Target, a thioesterase domain-containing protein from Bacteroidales: MNIDREKKIIDGRDGLSKTLGMEFLSTPEPDTCMARMHVDGRNTQPFGFLSGGASLALAENLAGVGSLALCPDRLAVGINVSGSHVQAVREGDTVTALARLQYKGHTLHQWLVDIRNSRGDLISTVHVTNYVLPAKGKSGAQKTTEDKDNSERKDAE

Starting minibinder, 67 residues: QRRRRARDNFTDEEIIRYIERLLRRASPLDLSDEDLRFFLFVLLRTKFPGADVERKRRLAREVIERQ

This is the structural model for those sequences.
Amino acid sequence: MNIDREKKIIDGRDGLSKTLGMEFLSTPEPDTCMARMHVDGRNTQPFGFLSGGASLALAENLAGVGSLALCPDRLAVGINVSGSHVQAVREGDTVTALARLQYKGHTLHQWLVDIRNSRGDLISTVHVTNYVLPAKGKSGAQKTTEDKDNSERKDAE
Amino acid sequence: QRRRRARDNFTDEEIIRYIERLLRRASPLDLSDEDLRFFLFVLLRTKFPGADVERKRRLAREVIERQ
């Protein structure tokens, strides 16, 4: 997906992604996005390995960028980040995260984020759930019409 | 096991054609050849997990050279 707008926003402000040294990349696929992060003193634990917390932050920030790109008139906030770290990464390496959209609902996005070292070995798998806020304005009026139809089913249920 | 064996049986040309179809359907992107090569390498590691790492690097380079 094209994330150039989101990259400009990130590049123009201080934040955790900049502090940890994340670089965001557009991808040819319409439902993926990518980030790279050099492993150094910005993102390592005290013994010179990539912090598991930094890997979770990489995944959550990337999935947030993906959801914002999918819904440019709405905000998306992370509500769950759950990951498994399966391989250690030493300082001096570069890791790459690929976020793949698994579910796109009206209110929820779910992303699968695989993080790999420079050899392409899997180091972490992370699931991210984003809550997508309503657009500003009167989307609720149209949603109320659809909610009325759904309310009839929900009331029956 | 069976799904990995089926994936491992793809020829270089079949993988290249998959990537070429993907790139033809992609929106125009301002990616450097290096960034595109890296994306393709990561994609191949994700989609074709059984193939050798150096084969995947080579295929990523070959697709770009065909563009």

The target site spans strands carrying Leu25, Met34, Arg36, Thr96, Leu98, Arg100 and Arg116, loops at Ser26–Glu29 and Asn117–Asp121, and an N-terminal patch of Asn2, Asp4 and Lys7. The binder meets it mainly through helix 2 and the preceding loop. However believable, every structure and binding outcome here is computed, not measured.

## Round 1: position 35

Q: Would p.Asp35Tyr help or hurt the binder's interaction with the target?

A: Hurt, by prediction. In helix 2, Asp35 forms a salt bridge with target Arg36. The variant has no reliable pose, perhaps because neutral, bulky tyrosine cannot replace that charge pairing. The starting design remains the parent sequence, on which the next edit is made.

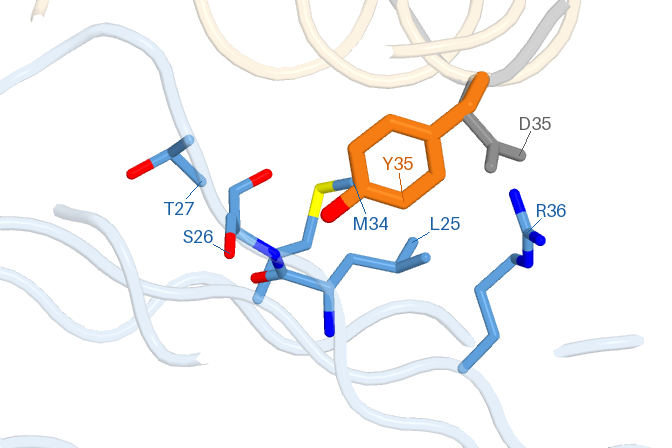
p.Asp35Tyr near target Met34 and Arg36, overlaid on the earlier pose, with the old side chain gray, the new orange and target residues blue. These views use one predicted model apiece and draw its polar contacts as dashes; the description keeps to bonds found in a majority of the models.

## Round 2: position 42

Q: True or false: with p.Val42Leu, the binder no longer binds as well as the parent sequence.

A: False; predicted binding is far better. Val42, in helix 2, rests against target Thr96 and Leu98, whereas leucine touches Thr96 and Arg116. Its longer reach probably fills the space over these strands better. The edit is kept.

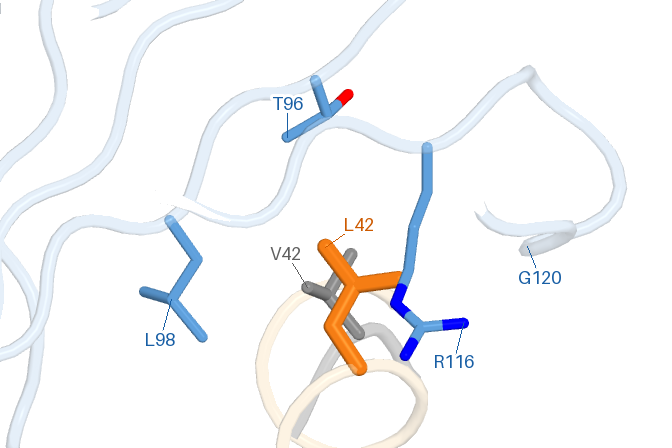
p.Val42Leu with target Thr96, Leu98 and Arg116.

## Round 3: positions 26 and 46

Q: Could you tell me whether p.Ala26Thr with p.Thr46Val improves affinity?

A: No, predicted affinity drops sharply. In the loop, Thr26 keeps alanine's contact with target Pro28 and adds a hydrogen bond to its backbone. In helix 2, Val46 leans on target Arg100, which threonine only grazed. Binder Phe39 loses target Glu29, but the contacts hardly explain so large a fall. Both edits are dropped.

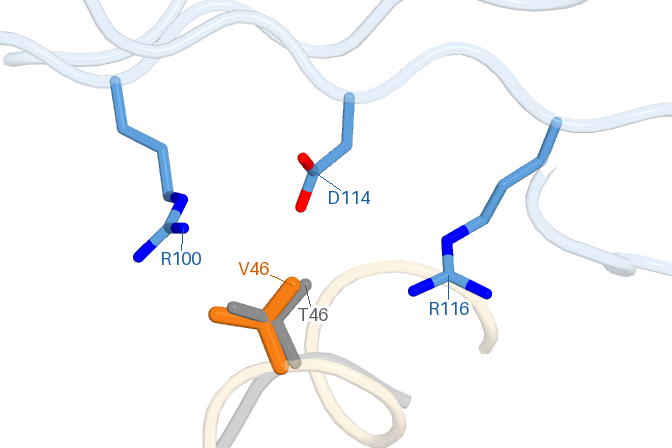
p.Thr46Val with target Arg100, Asp114 and Arg116.

## Round 4: positions 31 and 39

Q: Could you check whether p.Leu31Glu with p.Phe39Tyr gives the target a stronger partner?

A: Yes, a stronger one in the model. Loop residue Leu31 touched only target Leu25. Glutamate keeps that contact, adds a salt bridge to Lys7 and hydrogen-bonds to the Ser26 backbone, despite negative Asp4 nearby. In helix 2, Tyr39 retains phenylalanine's packing against target Thr27, Pro28, Glu29, Met34 and Leu98, and gains a hydrogen bond to Glu29. Either edit could be responsible, and both are kept.

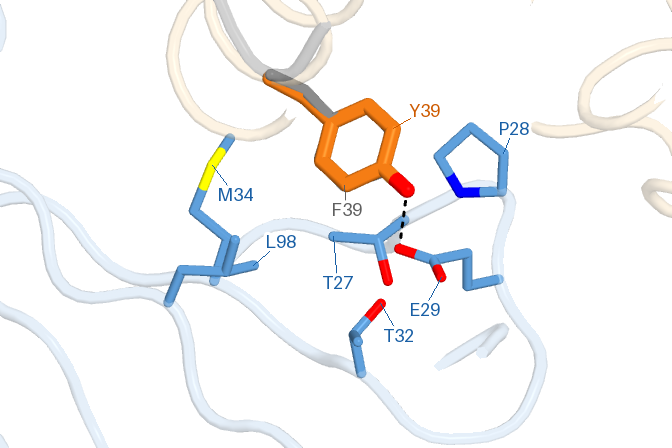
p.Phe39Tyr with target Pro28, Glu29, Met34 and Leu98.

## Round 5: positions 26 and 45

Q: May I ask whether p.Ala26Phe with p.Arg45Ser is bad news for binding?

A: Yes, very bad news for predicted binding, with no dependable pose. Arg45, in helix 2, bridged to target Asp121 and hydrogen-bonded to the backbone of Arg119 and Gly120. Serine is probably too short for this, while phenylalanine may crowd target Pro28, where alanine sat. Neither edit stays.

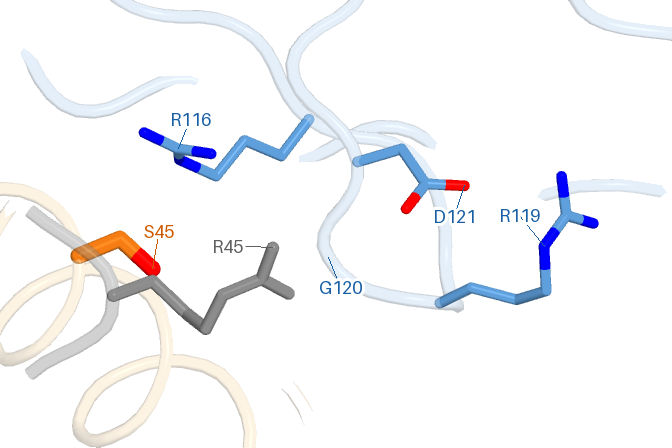
p.Arg45Ser with target Arg119, Gly120 and Asp121.

## Round 6: positions 22 and 46

Q: Would p.Leu22Ile with p.Thr46Glu help or hurt?

A: Help, the prediction says. In helix 1, isoleucine touches target Glu29 as leucine did. Thr46 only brushed target Asp114 and Arg116, whereas glutamate forms a salt bridge with Arg100. That charge pairing is a plausible cause, though it is not tested alone. Both edits join the parent sequence.

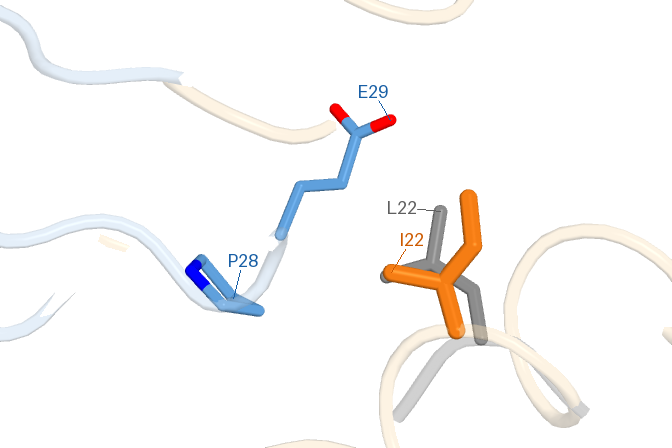
p.Leu22Ile with target Pro28 and Glu29.

## Round 7: positions 30 and 42

Q: True or false: with p.Asp30Asn and p.Leu42Ile, the binder falls behind the parent sequence.

A: True; it is predicted to bind far less well. In the loop, Asn30 replaces a like-charge encounter with target Asp4 by a hydrogen bond. Ile42 still touches target Thr96 and Arg116, but binder Leu23 and Tyr39 lose target Pro28 and Glu29, respectively. Isoleucine, branched near the backbone like valine, may fit less well. The pair is discarded.

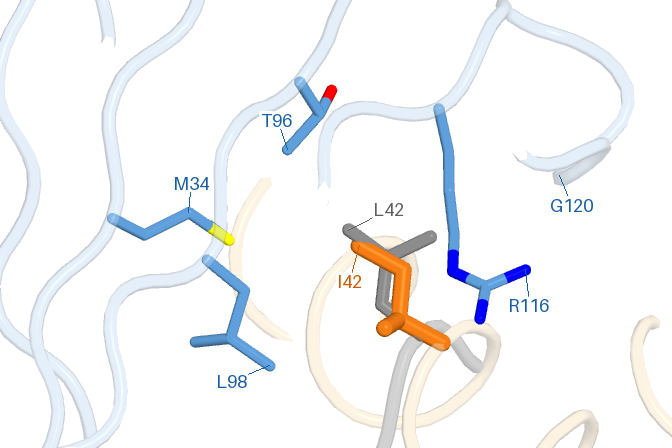
p.Leu42Ile with target Thr96, Leu98 and Arg116.

## Round 8: position 57

Q: I'd be obliged to know whether p.Arg57Met improves affinity.

A: No, computed affinity falls steeply. Arg57, in helix 3, only skims target Ser118 and Arg119, and methionine makes no lasting contact. Elsewhere, binder Arg25 gains salt bridges while binder Leu23, Asp35 and Tyr39 lose packing contacts. Such faint local contacts do not explain the size of the loss. Arginine stays.

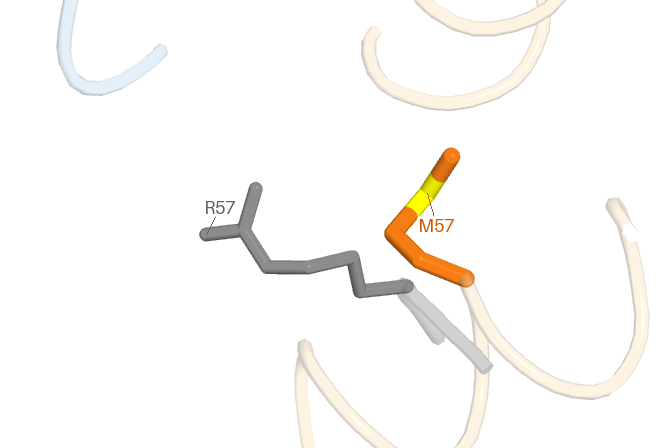
p.Arg57Met, with the old binder overlaid on the new pose and no target residue near enough to draw.

## Round 9: positions 27 and 30

Q: If you have time, does p.Ser27Gln with p.Asp30Asn make a stronger partner?

A: No, a roughly equivalent one by prediction. Loop residue Ser27 had no stable contact, and glutamine just reaches target Asn2 and Pro28. Asn30 again trades repulsion for a hydrogen bond to target Asp4. Its apparent harmlessness here casts suspicion on Ile42 in round 7. The parent sequence stands.

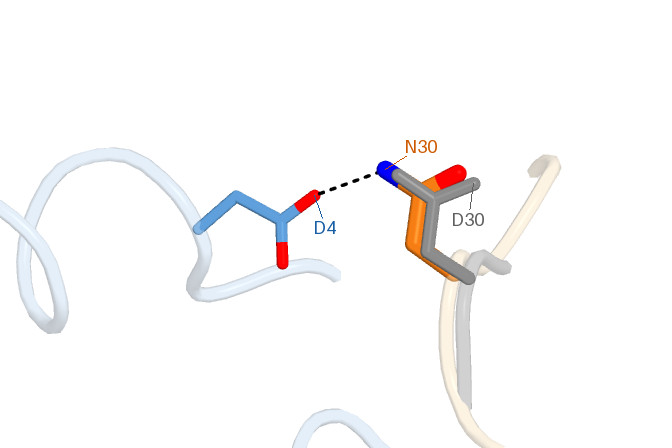
p.Asp30Asn with target Asp4.

## Round 10: position 43

Q: If you don't mind my asking, is p.Leu43Arg bad news for binding?

A: Yes, the model makes it bad news. Leu43, in helix 2, lightly touches target Glu29 and Arg100. Arginine bridges to Glu29 but brings its positive charge near Arg100, and binder Leu23 loses target Pro28. These costs may outweigh the new bridge, and leucine remains.

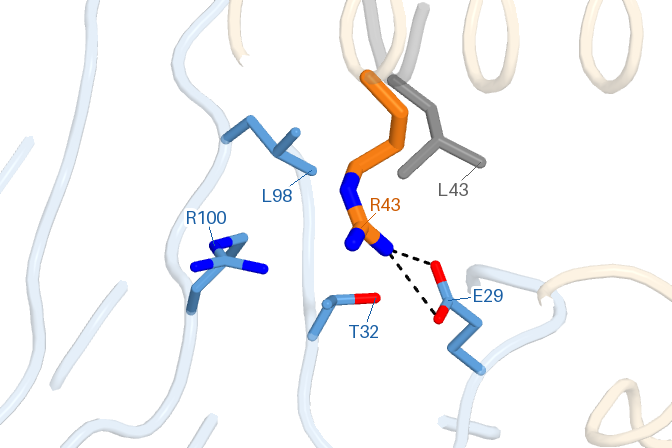
p.Leu43Arg with target Glu29 and Arg100.

## Round 11: position 31

Q: Would p.Glu31Gln help or hurt the interaction?

A: Hurt, and the predicted loss is large. Glutamine is similar in size but uncharged. The salt bridge to target Lys7, the Ser26 backbone hydrogen bond and the Leu25 packing all disappear, leaving glancing contact with Ser26 and Pro28. The charge appears to anchor this loop, so glutamate stays.

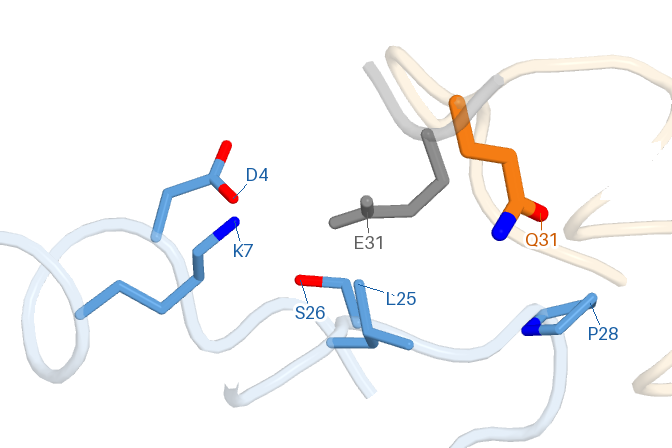
p.Glu31Gln with target Lys7, Leu25 and Ser26.

## Round 12: positions 31 and 38

Q: True or false: p.Glu31Val with p.Phe38Asp leaves the binder weaker than the parent sequence.

A: True, far weaker in the calculation. The pose shifts, and Val31 lies against target Ser26, Thr27 and Pro28 without glutamate's bridge to Lys7. In helix 2, Phe38 covered target Thr96, whereas aspartate holds no contact. Both losses may matter, and neither edit is retained.

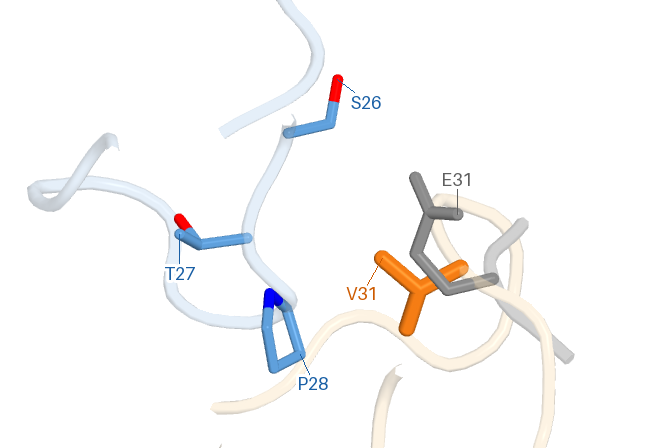
p.Glu31Val with target Ser26, Thr27 and Pro28, the old binder overlaid on the new pose.

## Round 13: positions 38 and 57

Q: Can you tell me whether p.Phe38Glu with p.Arg57Lys improves affinity?

A: No, predicted affinity drops greatly, and no trustworthy pose emerges. An acid again replaces the ring that lay on target Thr96, while lysine preserves the charge near target Ser118 and Arg119. Losing the ring seems the likelier cause. The pair is set aside.

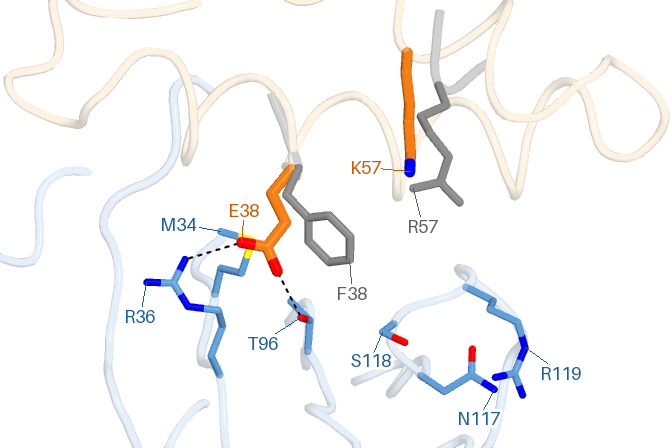
p.Phe38Glu and p.Arg57Lys with target Thr96, Ser118 and Arg119.

## Round 14: positions 26 and 47

Q: Would you check whether p.Ala26Ser with p.Lys47Val makes a stronger partner?

A: No, a much weaker one by prediction, with no settled pose. Ala26 sat against target Pro28, and Lys47, in helix 2, lay near like-charged target Arg100. Serine adds polarity to a nonpolar contact, and valine suits helices less well, but the cause is unresolved. Both are dropped.

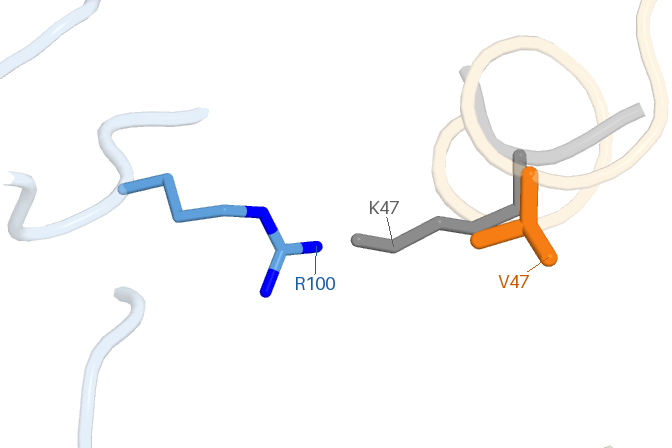
p.Lys47Val with target Arg100, overlaid on the earlier pose.

## Round 15: positions 28 and 57

Q: I would like to ask whether p.Pro28Asn with p.Arg57Pro is bad news.

A: Yes, very bad news in the model, which cannot place the binder with confidence. The binder's own Pro28 only grazed target Asn2, as Arg57 did Ser118 and Arg119. Removing a loop proline and putting one in a helix could disturb the binder's shape. Neither edit is kept.

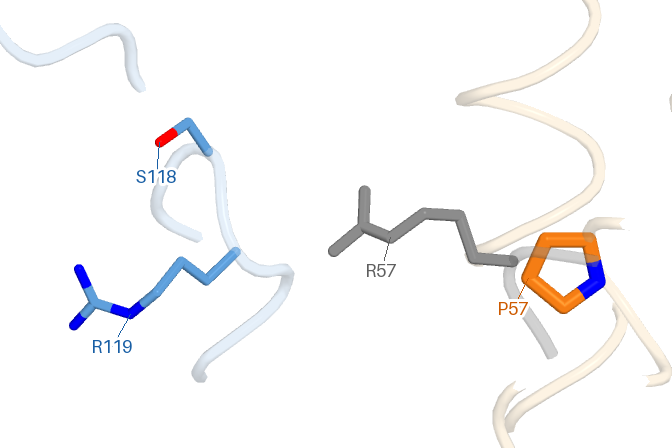
p.Arg57Pro with target Ser118 and Arg119.

## Round 16: positions 26 and 30

Q: Would p.Ala26Gly with p.Asp30Asn help or hurt?

A: Hurt, as computed. Without alanine's methyl group, Gly26 scarcely meets target Pro28. Asn30 makes the same hydrogen bond to target Asp4 as in the even result of round 9, so glycine is the likelier cause. The parent sequence is unchanged.

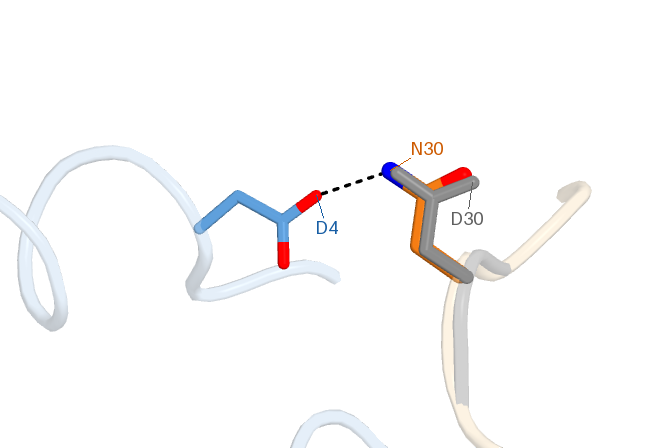
p.Asp30Asn with target Asp4.

## Round 17: position 57

Q: True or false: with p.Arg57Lys alone, the binder no longer matches the parent sequence.

A: False; predicted binding is about the same. Lysine skims target Arg119, where arginine skimmed both it and Ser118. This points to p.Phe38Glu in round 13 and, given methionine's result, suggests that positive charge matters at 57. The edit is not adopted.

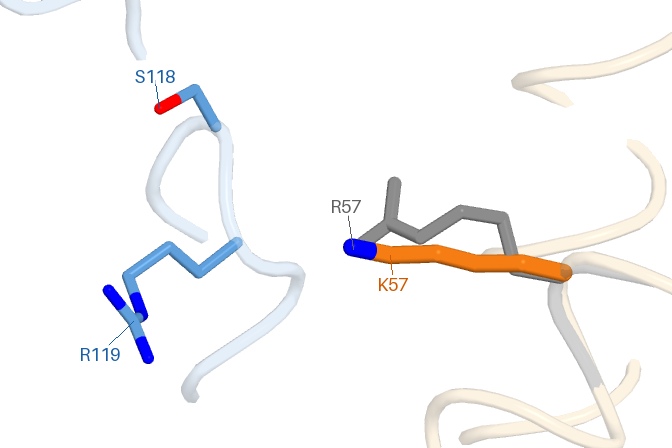
p.Arg57Lys with target Ser118 and Arg119.

## What the target wants

The best design comes from round 6 and carries p.Leu22Ile, p.Leu31Glu, p.Phe39Tyr, p.Val42Leu and p.Thr46Glu. It is predicted to bind far better than the start, with a confidently modelled interface.

Final sequence: QRRRRARDNFTDEEIIRYIERILRRASPLDESDEDLRFYLFLLLREKFPGADVERKRRLAREVIERQ

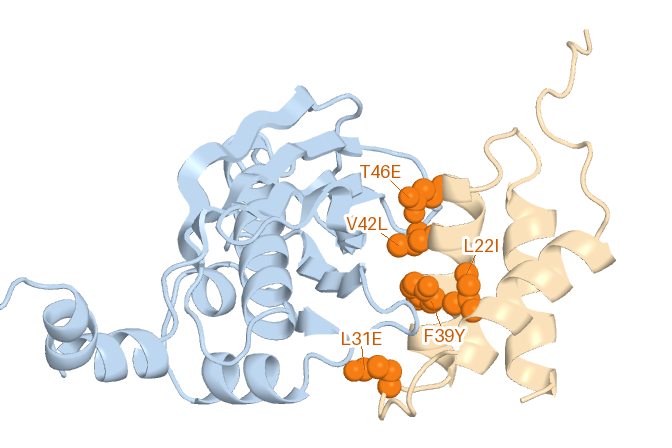
The final complex, with the target pale blue, the binder pale orange and side chains that differ from the start as orange spheres.

The predictions favor a hydrophobic center on binder helix 2, with Phe38 over target Thr96, Leu42 against Thr96 and Arg116, and Tyr39 spanning Pro28, Met34 and Leu98. Around it they favor complementary charges: binder Glu31 for target Lys7, Asp35 for Arg36, Arg45 for Asp121 and Glu46 for Arg100. Of these, the two acids at 31 and 35 have support from single edits.

They also favor small, nonpolar alanine at binder position 26 against target Pro28, though every replacement came with another edit, and a basic residue at 57. They argue against acids at 38, valine or probably isoleucine at 42, arginine at 43, and removing the negative charge at 31.